The target is a glutathione S-transferase domain protein from Actinomycetes: MTVDETLLHLCTPAERAAYELAGRIAPPSLDEVGFVHLSTPDQVALPAQRLFAGRTDLSLLVVDPAVLTDAGVEVRWEPGVPGDPESMRFPHAYGAVPAEAIRAVLPYPPGPDGFTAPQLP

The starting antibody Fv, with heavy (H:) and light (L:) chains each numbered sequentially, is: VH: QVQLVQSGAEVKKPGASVKVSCKASGYTLNYNVSNWMRQAPGQGLEWMGWIIPLLDSSKYADKFQGRVTFTLDTSISTAYMELSRLRSDDTAVYYCARLYRKDKAFDYWGQGTLVTVSS VL: DVVMTQSPLSLPVTLGQPASISCRSSQSLVDSYDDTLLHWYLQKPGQSPQLLIYKASNRASGVPDRFSGSGSGTDFTLKISRVEAEDVGVYYCMQTIEAPITFGQGTKLEIK

Computed backbone of the complex, before any changes:
Amino acid sequence: MTVDETLLHLCTPAERAAYELAGRIAPPSLDEVGFVHLSTPDQVALPAQRLFAGRTDLSLLVVDPAVLTDAGVEVRWEPGVPGDPESMRFPHAYGAVPAEAIRAVLPYPPGPDGFTAPQLP
Amino acid sequence: QVQLVQSGAEVKKPGASVKVSCKASGYTLNYNVSNWMRQAPGQGLEWMGWIIPLLDSSKYADKFQGRVTFTLDTSISTAYMELSRLRSDDTAVYYCARLYRKDKAFDYWGQGTLVTVSS
Amino acid sequence: DVVMTQSPLSLPVTLGQPASISCRSSQSLVDSYDDTLLHWYLQKPGQSPQLLIYKASNRASGVPDRFSGSGSGTDFTLKISRVEAEDVGVYYCMQTIEAPITFGQGTKLEIK
């Protein structure tokens, strides 16, 4: 694990099944935007709530950044739009994430008031 | 196969509001950035702002702040721009465009929606 | 705000001859990952803008190789090696280094 940075990929059951079959994290958004969206634990609740409010079946894939480096998959910390503050930078993997990079698969249910920062082991 | 199709031309009176739709096909709005531009007759392009659903974030150019609102209905893959308290100098063609996030350029544009504001 | 200044604003060209359009930004357009966030668009008469060049020098898909972009930092050039009739329209440079996103004033290319 890097210096206090855990990388997470949020996914649905259908996406998880596709990744397992393909041996890599390559969601449709990879083709659409040019990277795989990742999050830190402090960040992941926002996309979960914005994209999947009410879903109880989401998973977090814990991604090992050292395996990404070894595979030549660059991680950039980027805002969603030009000129956004540094605090809005999300990790983007510029390429499909190999299955070998997945350290853990964690369930990610919402709390009573929606999604919150996950409790990691 | 990416396509942005906008709603049709509108004629409005000063003081009214207009809501322009932009239906996207060939990509999903959720991970993308939707931008709005306008072009007054015989003039250059002017950025109005963006919306990104992933970050729950919208930004409006200063001159439109307080009069413009961007929304999305992801269930029908449609972005909306609503401009209120219309003036005659709001007469323009309004465009939606996708910011392709990897290259940070507008790679696809809607066909444009002419909004005419006259008494 | 980043000011984008194009020159010339009007560009009459003889068919088959080269054309060159300059764009200058009021600040560097190079980001922290060494990408240059300067893009060129063509708006043909009656049409919406179309992307020609992204990140200073990369041709968009389907754009003929007679179009090329170059430049660094704050000074940029779009070149057309041989102007064809379908190249008529208004050319815009645009920056995406920061909000507000800004365009140059436009360069109207005409066949003389």

All structures and effects on binding described here are inferred by computation, not observed in experiments.

What does glycine do in place of H:Tyr100, a CDR-H3 residue lying against the target's Glu32 and Val33? The change is predicted to destabilize the complex greatly, so the starting design remains the template, the best design so far. The mutant cannot be placed reliably on the target, which suggests that the missing side chain helps seat the loop.

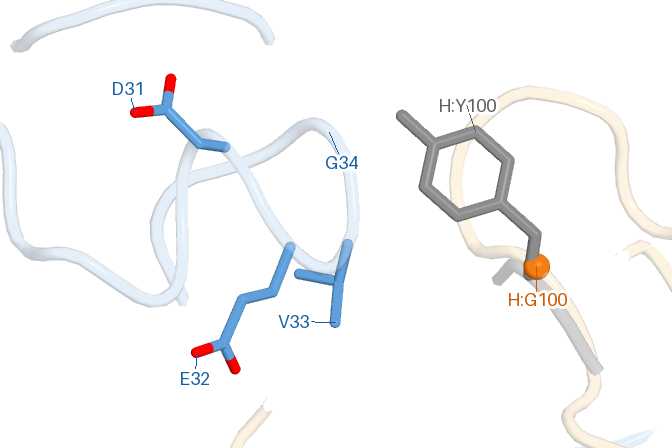
Glycine (orange) in place of H:Tyr100 (gray), overlaid on the template's pose, with target residues Asp31 to Gly34 in blue. In every panel, a dashed line is a polar contact in that particular model; some don't hold up in repeat predictions, and the text doesn't count them.

How about leucine in place of L:Tyr33, which in CDR-L1 rests on target Arg76 and hydrogen-bonds to the backbone of Trp77? This mutant comes out far behind in the prediction. Its binding position is uncertain, but leucine has neither a flat ring to lay against arginine nor a hydroxyl for the hydrogen bond, and either loss could matter.

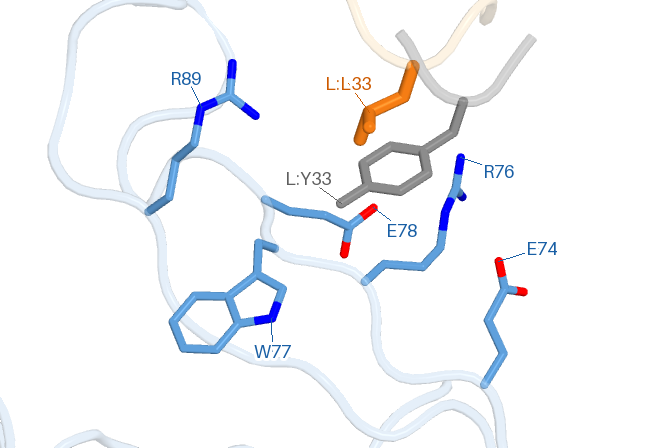
Leucine in place of L:Tyr33, near target Arg76, Trp77 and Glu78.

What happens with tyrosine in place of H:Leu55, the CDR-H2 residue touching target Phe90? It is predicted to stabilize the complex, and the mutant becomes the template. Tyrosine keeps the Phe90 contact and reaches target Leu46 and Gly80, probably filling space that leucine leaves open. Gains elsewhere may contribute: H:Trp50 meets target Asp84, H:Leu99 meets Pro82, and H:Arg101 hydrogen-bonds to His37.

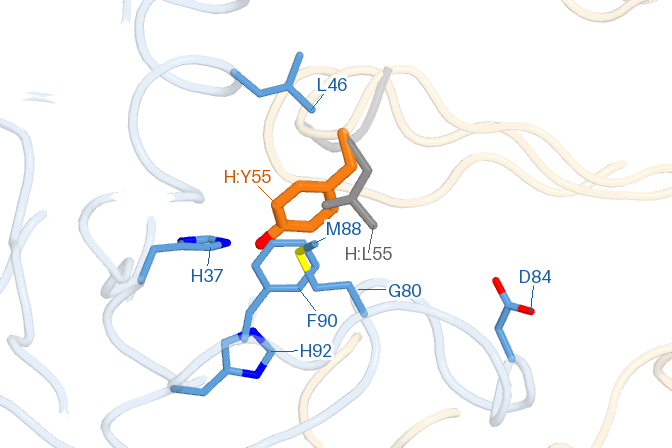
Tyrosine in place of H:Leu55, with target Leu46, Gly80 and Phe90.

With H:Tyr55 present, how does leucine fare in place of L:Tyr33, the partner of target Arg76 and Trp77? Again it is predicted to destabilize the complex severely, and no dependable arrangement emerges. The improved heavy chain apparently cannot make up for this light-chain tyrosine.

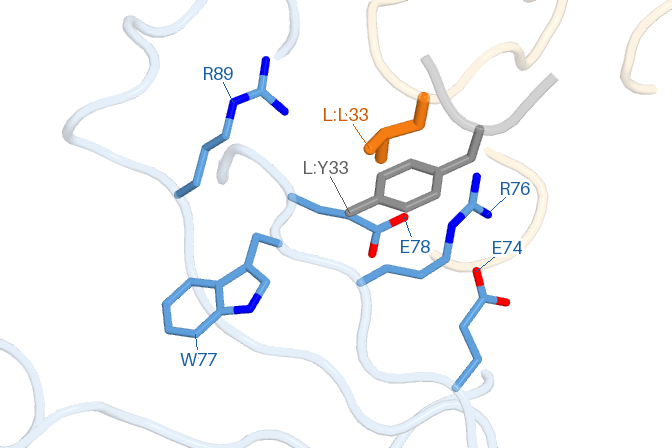
Leucine in place of L:Tyr33, beside target Glu74, Arg76 and Trp77.

What follows from lysine in place of H:Asp56, a CDR-H2 residue that forms a salt bridge with target Arg50? The mutant falls far behind in the prediction. Lysine still touches Arg50, but now puts one positive charge beside another, so repulsion is the likely cause. Among other shifts, the H:Pro53 backbone loses its hydrogen bond to Arg50, H:Tyr31 parts from target His37, and L:Lys55 comes close to the similarly charged target Arg76.

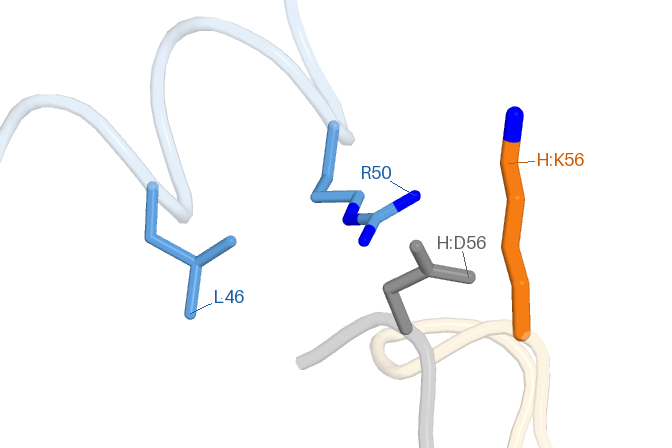
Lysine in place of H:Asp56, with target Leu46 and Arg50.

And arginine in place of H:Tyr100, which in this template covers target Glu32, Val33 and Gly34? The change is predicted to destabilize the complex and is dropped. Arginine only grazes the target from Asp31 to Gly34, and the hydrogen bonds from H:Pro53 to Arg50 and H:Arg101 to His37 disappear. Taken with the glycine result, this suggests that close packing matters more here than a charge complementing the nearby acids.

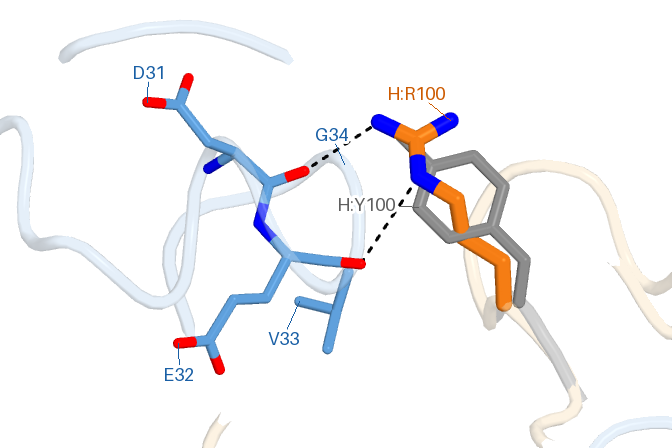
Arginine in place of H:Tyr100, alongside target Asp31, Glu32, Val33 and Gly34.

What is the effect of threonine in place of H:Lys102? This CDR-H3 lysine makes a backbone-to-backbone hydrogen bond with target Val33 and leans on Gly34 and Tyr94. The prediction puts the mutant far behind, with no trustworthy structure from which to read contacts. Possibly the short, branched threonine cannot reach Tyr94, or disturbs the backbone shape that pairs with Val33.

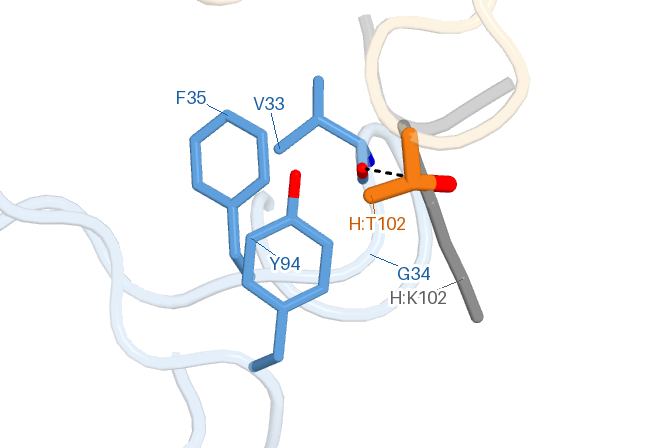
Threonine in place of H:Lys102, near target Val33, Gly34 and Tyr94.

How does threonine do in place of H:Tyr31, the CDR-H1 residue spanning target Ser29, His37 and Leu51? It comes out behind in the prediction, and the template stands. Of those partners, threonine keeps only Leu51. The lost reach probably explains the result, and a new contact between H:Trp50 and target Gly83 does not appear to offset it.

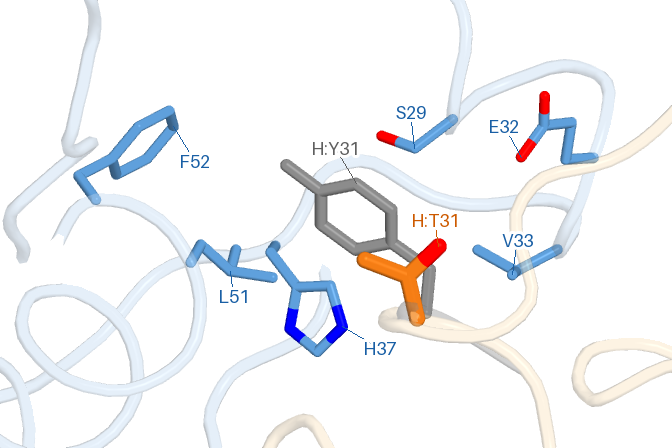
Threonine in place of H:Tyr31, with target Ser29, His37 and Leu51.

What about glutamine in place of H:Arg101? In CDR-H3, the arginine sits against target Val33 and Phe35 and hydrogen-bonds to His37 and the backbone of Gly80. The change is predicted to stabilize the complex greatly, and it joins H:Tyr55 in the template. Glutamine retains the Val33 and Phe35 contacts but gives up those hydrogen bonds, while H:Asn32 gains a hydrogen bond to target Glu32. The contacts alone do not explain so large a gain. One possibility is that a smaller, neutral side chain costs less to bury beside hydrophobic residues.

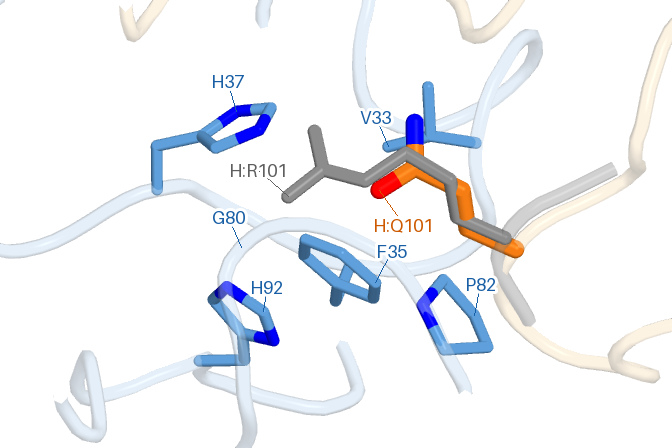
Glutamine in place of H:Arg101, among target Val33, Phe35, His37 and Gly80.

What comes of arginine in place of H:Asp56, the salt-bridge partner of target Arg50? This is predicted to destabilize the complex, so aspartate stays. Like lysine, arginine remains in contact with Arg50 while bringing a positive charge up to it. Both results point to the cost of trading attraction for repulsion.

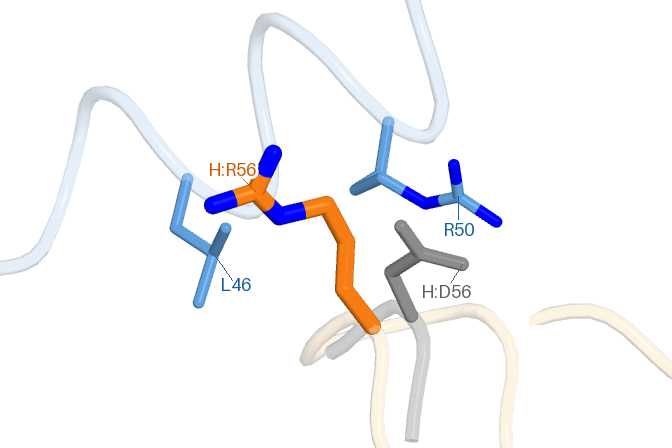
Arginine in place of H:Asp56, next to target Leu46 and Arg50.

How does the complex respond to phenylalanine in place of H:Pro53, a CDR-H2 residue whose backbone hydrogen-bonds to target Arg50? The mutant comes out ahead in the prediction and becomes the template. The backbone bond survives, and the new residue also presses against Arg50. Aromatic rings pair well with arginine side chains, so this added contact plausibly supplies the gain.

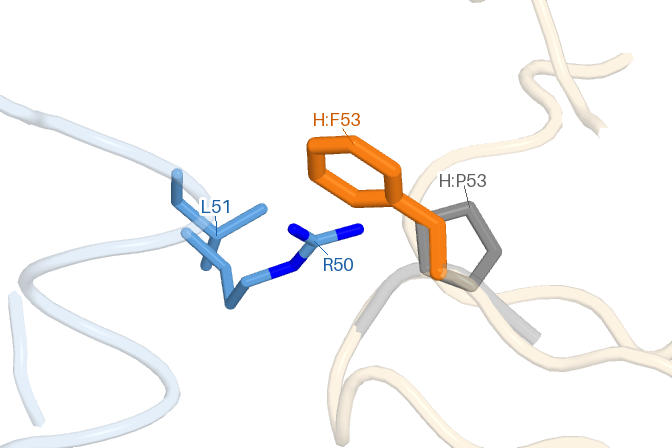
Phenylalanine in place of H:Pro53, with target Arg50 and Leu51.

Then what of histidine in place of H:Phe53, which holds target Arg50 through both packing and a backbone bond? The two come out about level in the prediction, and phenylalanine is kept. Histidine preserves those interactions and adds hydrogen bonds to the side chain and backbone of Arg50. A flat ring may be what counts, with the extra bonds merely repaying the cost of taking polar groups out of water.

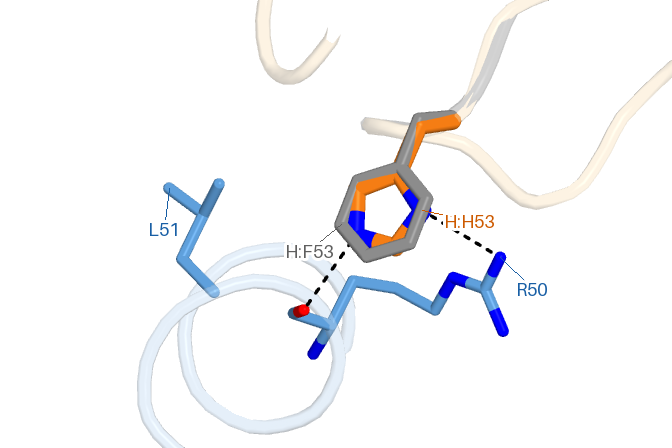
Histidine in place of H:Phe53, beside target Arg50 and Leu51.

What does serine do in place of H:Thr28, which in CDR-H1 hydrogen-bonds to target Glu32 through both backbone and side chain? Predicted stability is essentially unchanged, and the template keeps threonine. Serine retains only the backbone bond, suggesting that the side-chain bond adds little.

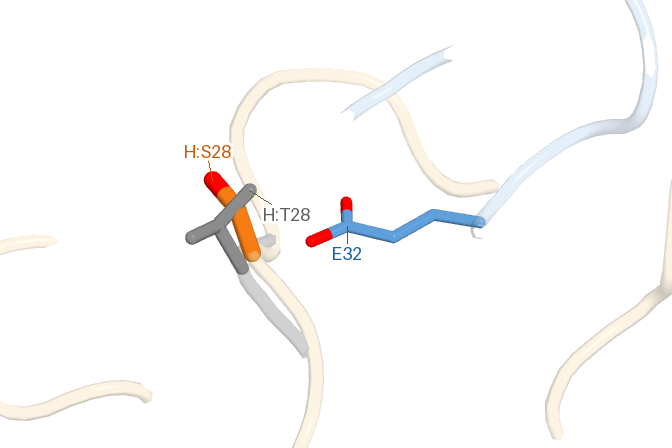
Serine in place of H:Thr28, with target Glu32.

How does threonine compare in place of H:Ile52, a CDR-H2 residue touching target Val81? It roughly ties with the template in the prediction and is not carried forward. Threonine still meets Val81, so a smaller side chain with similar branching seems sufficient.

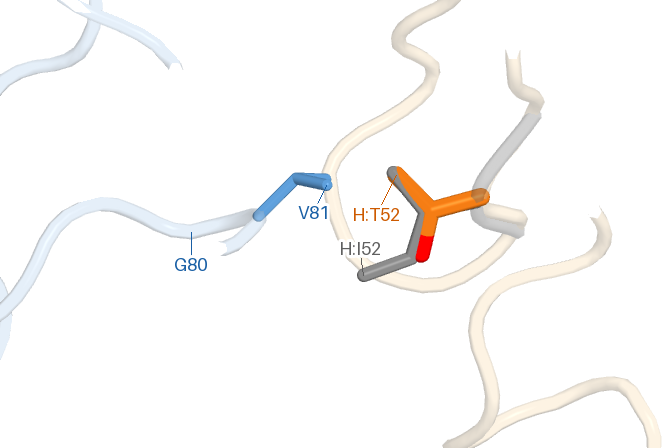
Threonine in place of H:Ile52, near target Gly80 and Val81.

The best design overall carries phenylalanine in place of H:Pro53, tyrosine in place of H:Leu55 and glutamine in place of H:Arg101. It comes out far ahead of the starting antibody in the prediction, with a confidently modelled interface.

Its sequence is: VH: QVQLVQSGAEVKKPGASVKVSCKASGYTLNYNVSNWMRQAPGQGLEWMGWIIFLYDSSKYADKFQGRVTFTLDTSISTAYMELSRLRSDDTAVYYCARLYQKDKAFDYWGQGTLVTVSS VL: DVVMTQSPLSLPVTLGQPASISCRSSQSLVDSYDDTLLHWYLQKPGQSPQLLIYKASNRASGVPDRFSGSGSGTDFTLKISRVEAEDVGVYYCMQTIEAPITFGQGTKLEIK

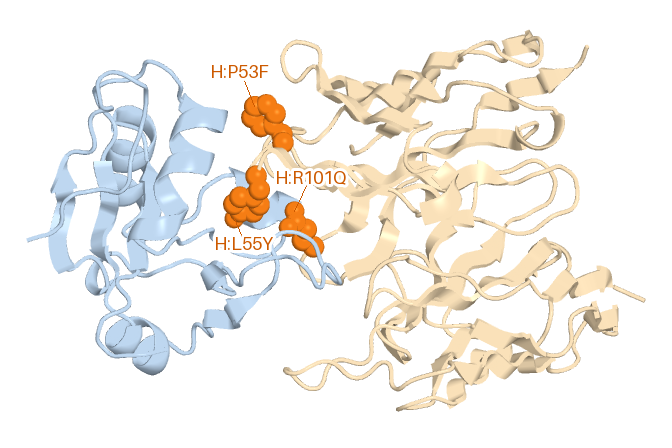
The whole final complex, with the target in pale blue, the binder in pale orange and the changed side chains as orange spheres.

Against this target, the predictions favor a CDR-H3 that fits closely along Glu32 to Phe35. That means tyrosine at H:100, neutral glutamine over arginine at H:101, and lysine at H:102, which pairs with the backbone of target Val33 and reaches Tyr94. In CDR-H2, they favor meeting target Arg50 with a negative charge at H:56 and an aromatic ring at H:53, while tyrosine at H:55 spans target Gly80 and Phe90. They also favor keeping H:Tyr31 against target Ser29, His37 and Leu51, and L:Tyr33 against Arg76 and Trp77.

H:Thr28 and H:Ile52 look more forgiving, each accepting the smaller residue tried. The predictions argue against placing positive charge at H:56, shortening H:Lys102 to threonine, or trading the tyrosines at H:31, H:100 and L:33 for nonaromatic residues. They also caution against choosing a side chain for its hydrogen bonds alone, since fit and charge appear to matter more on this surface.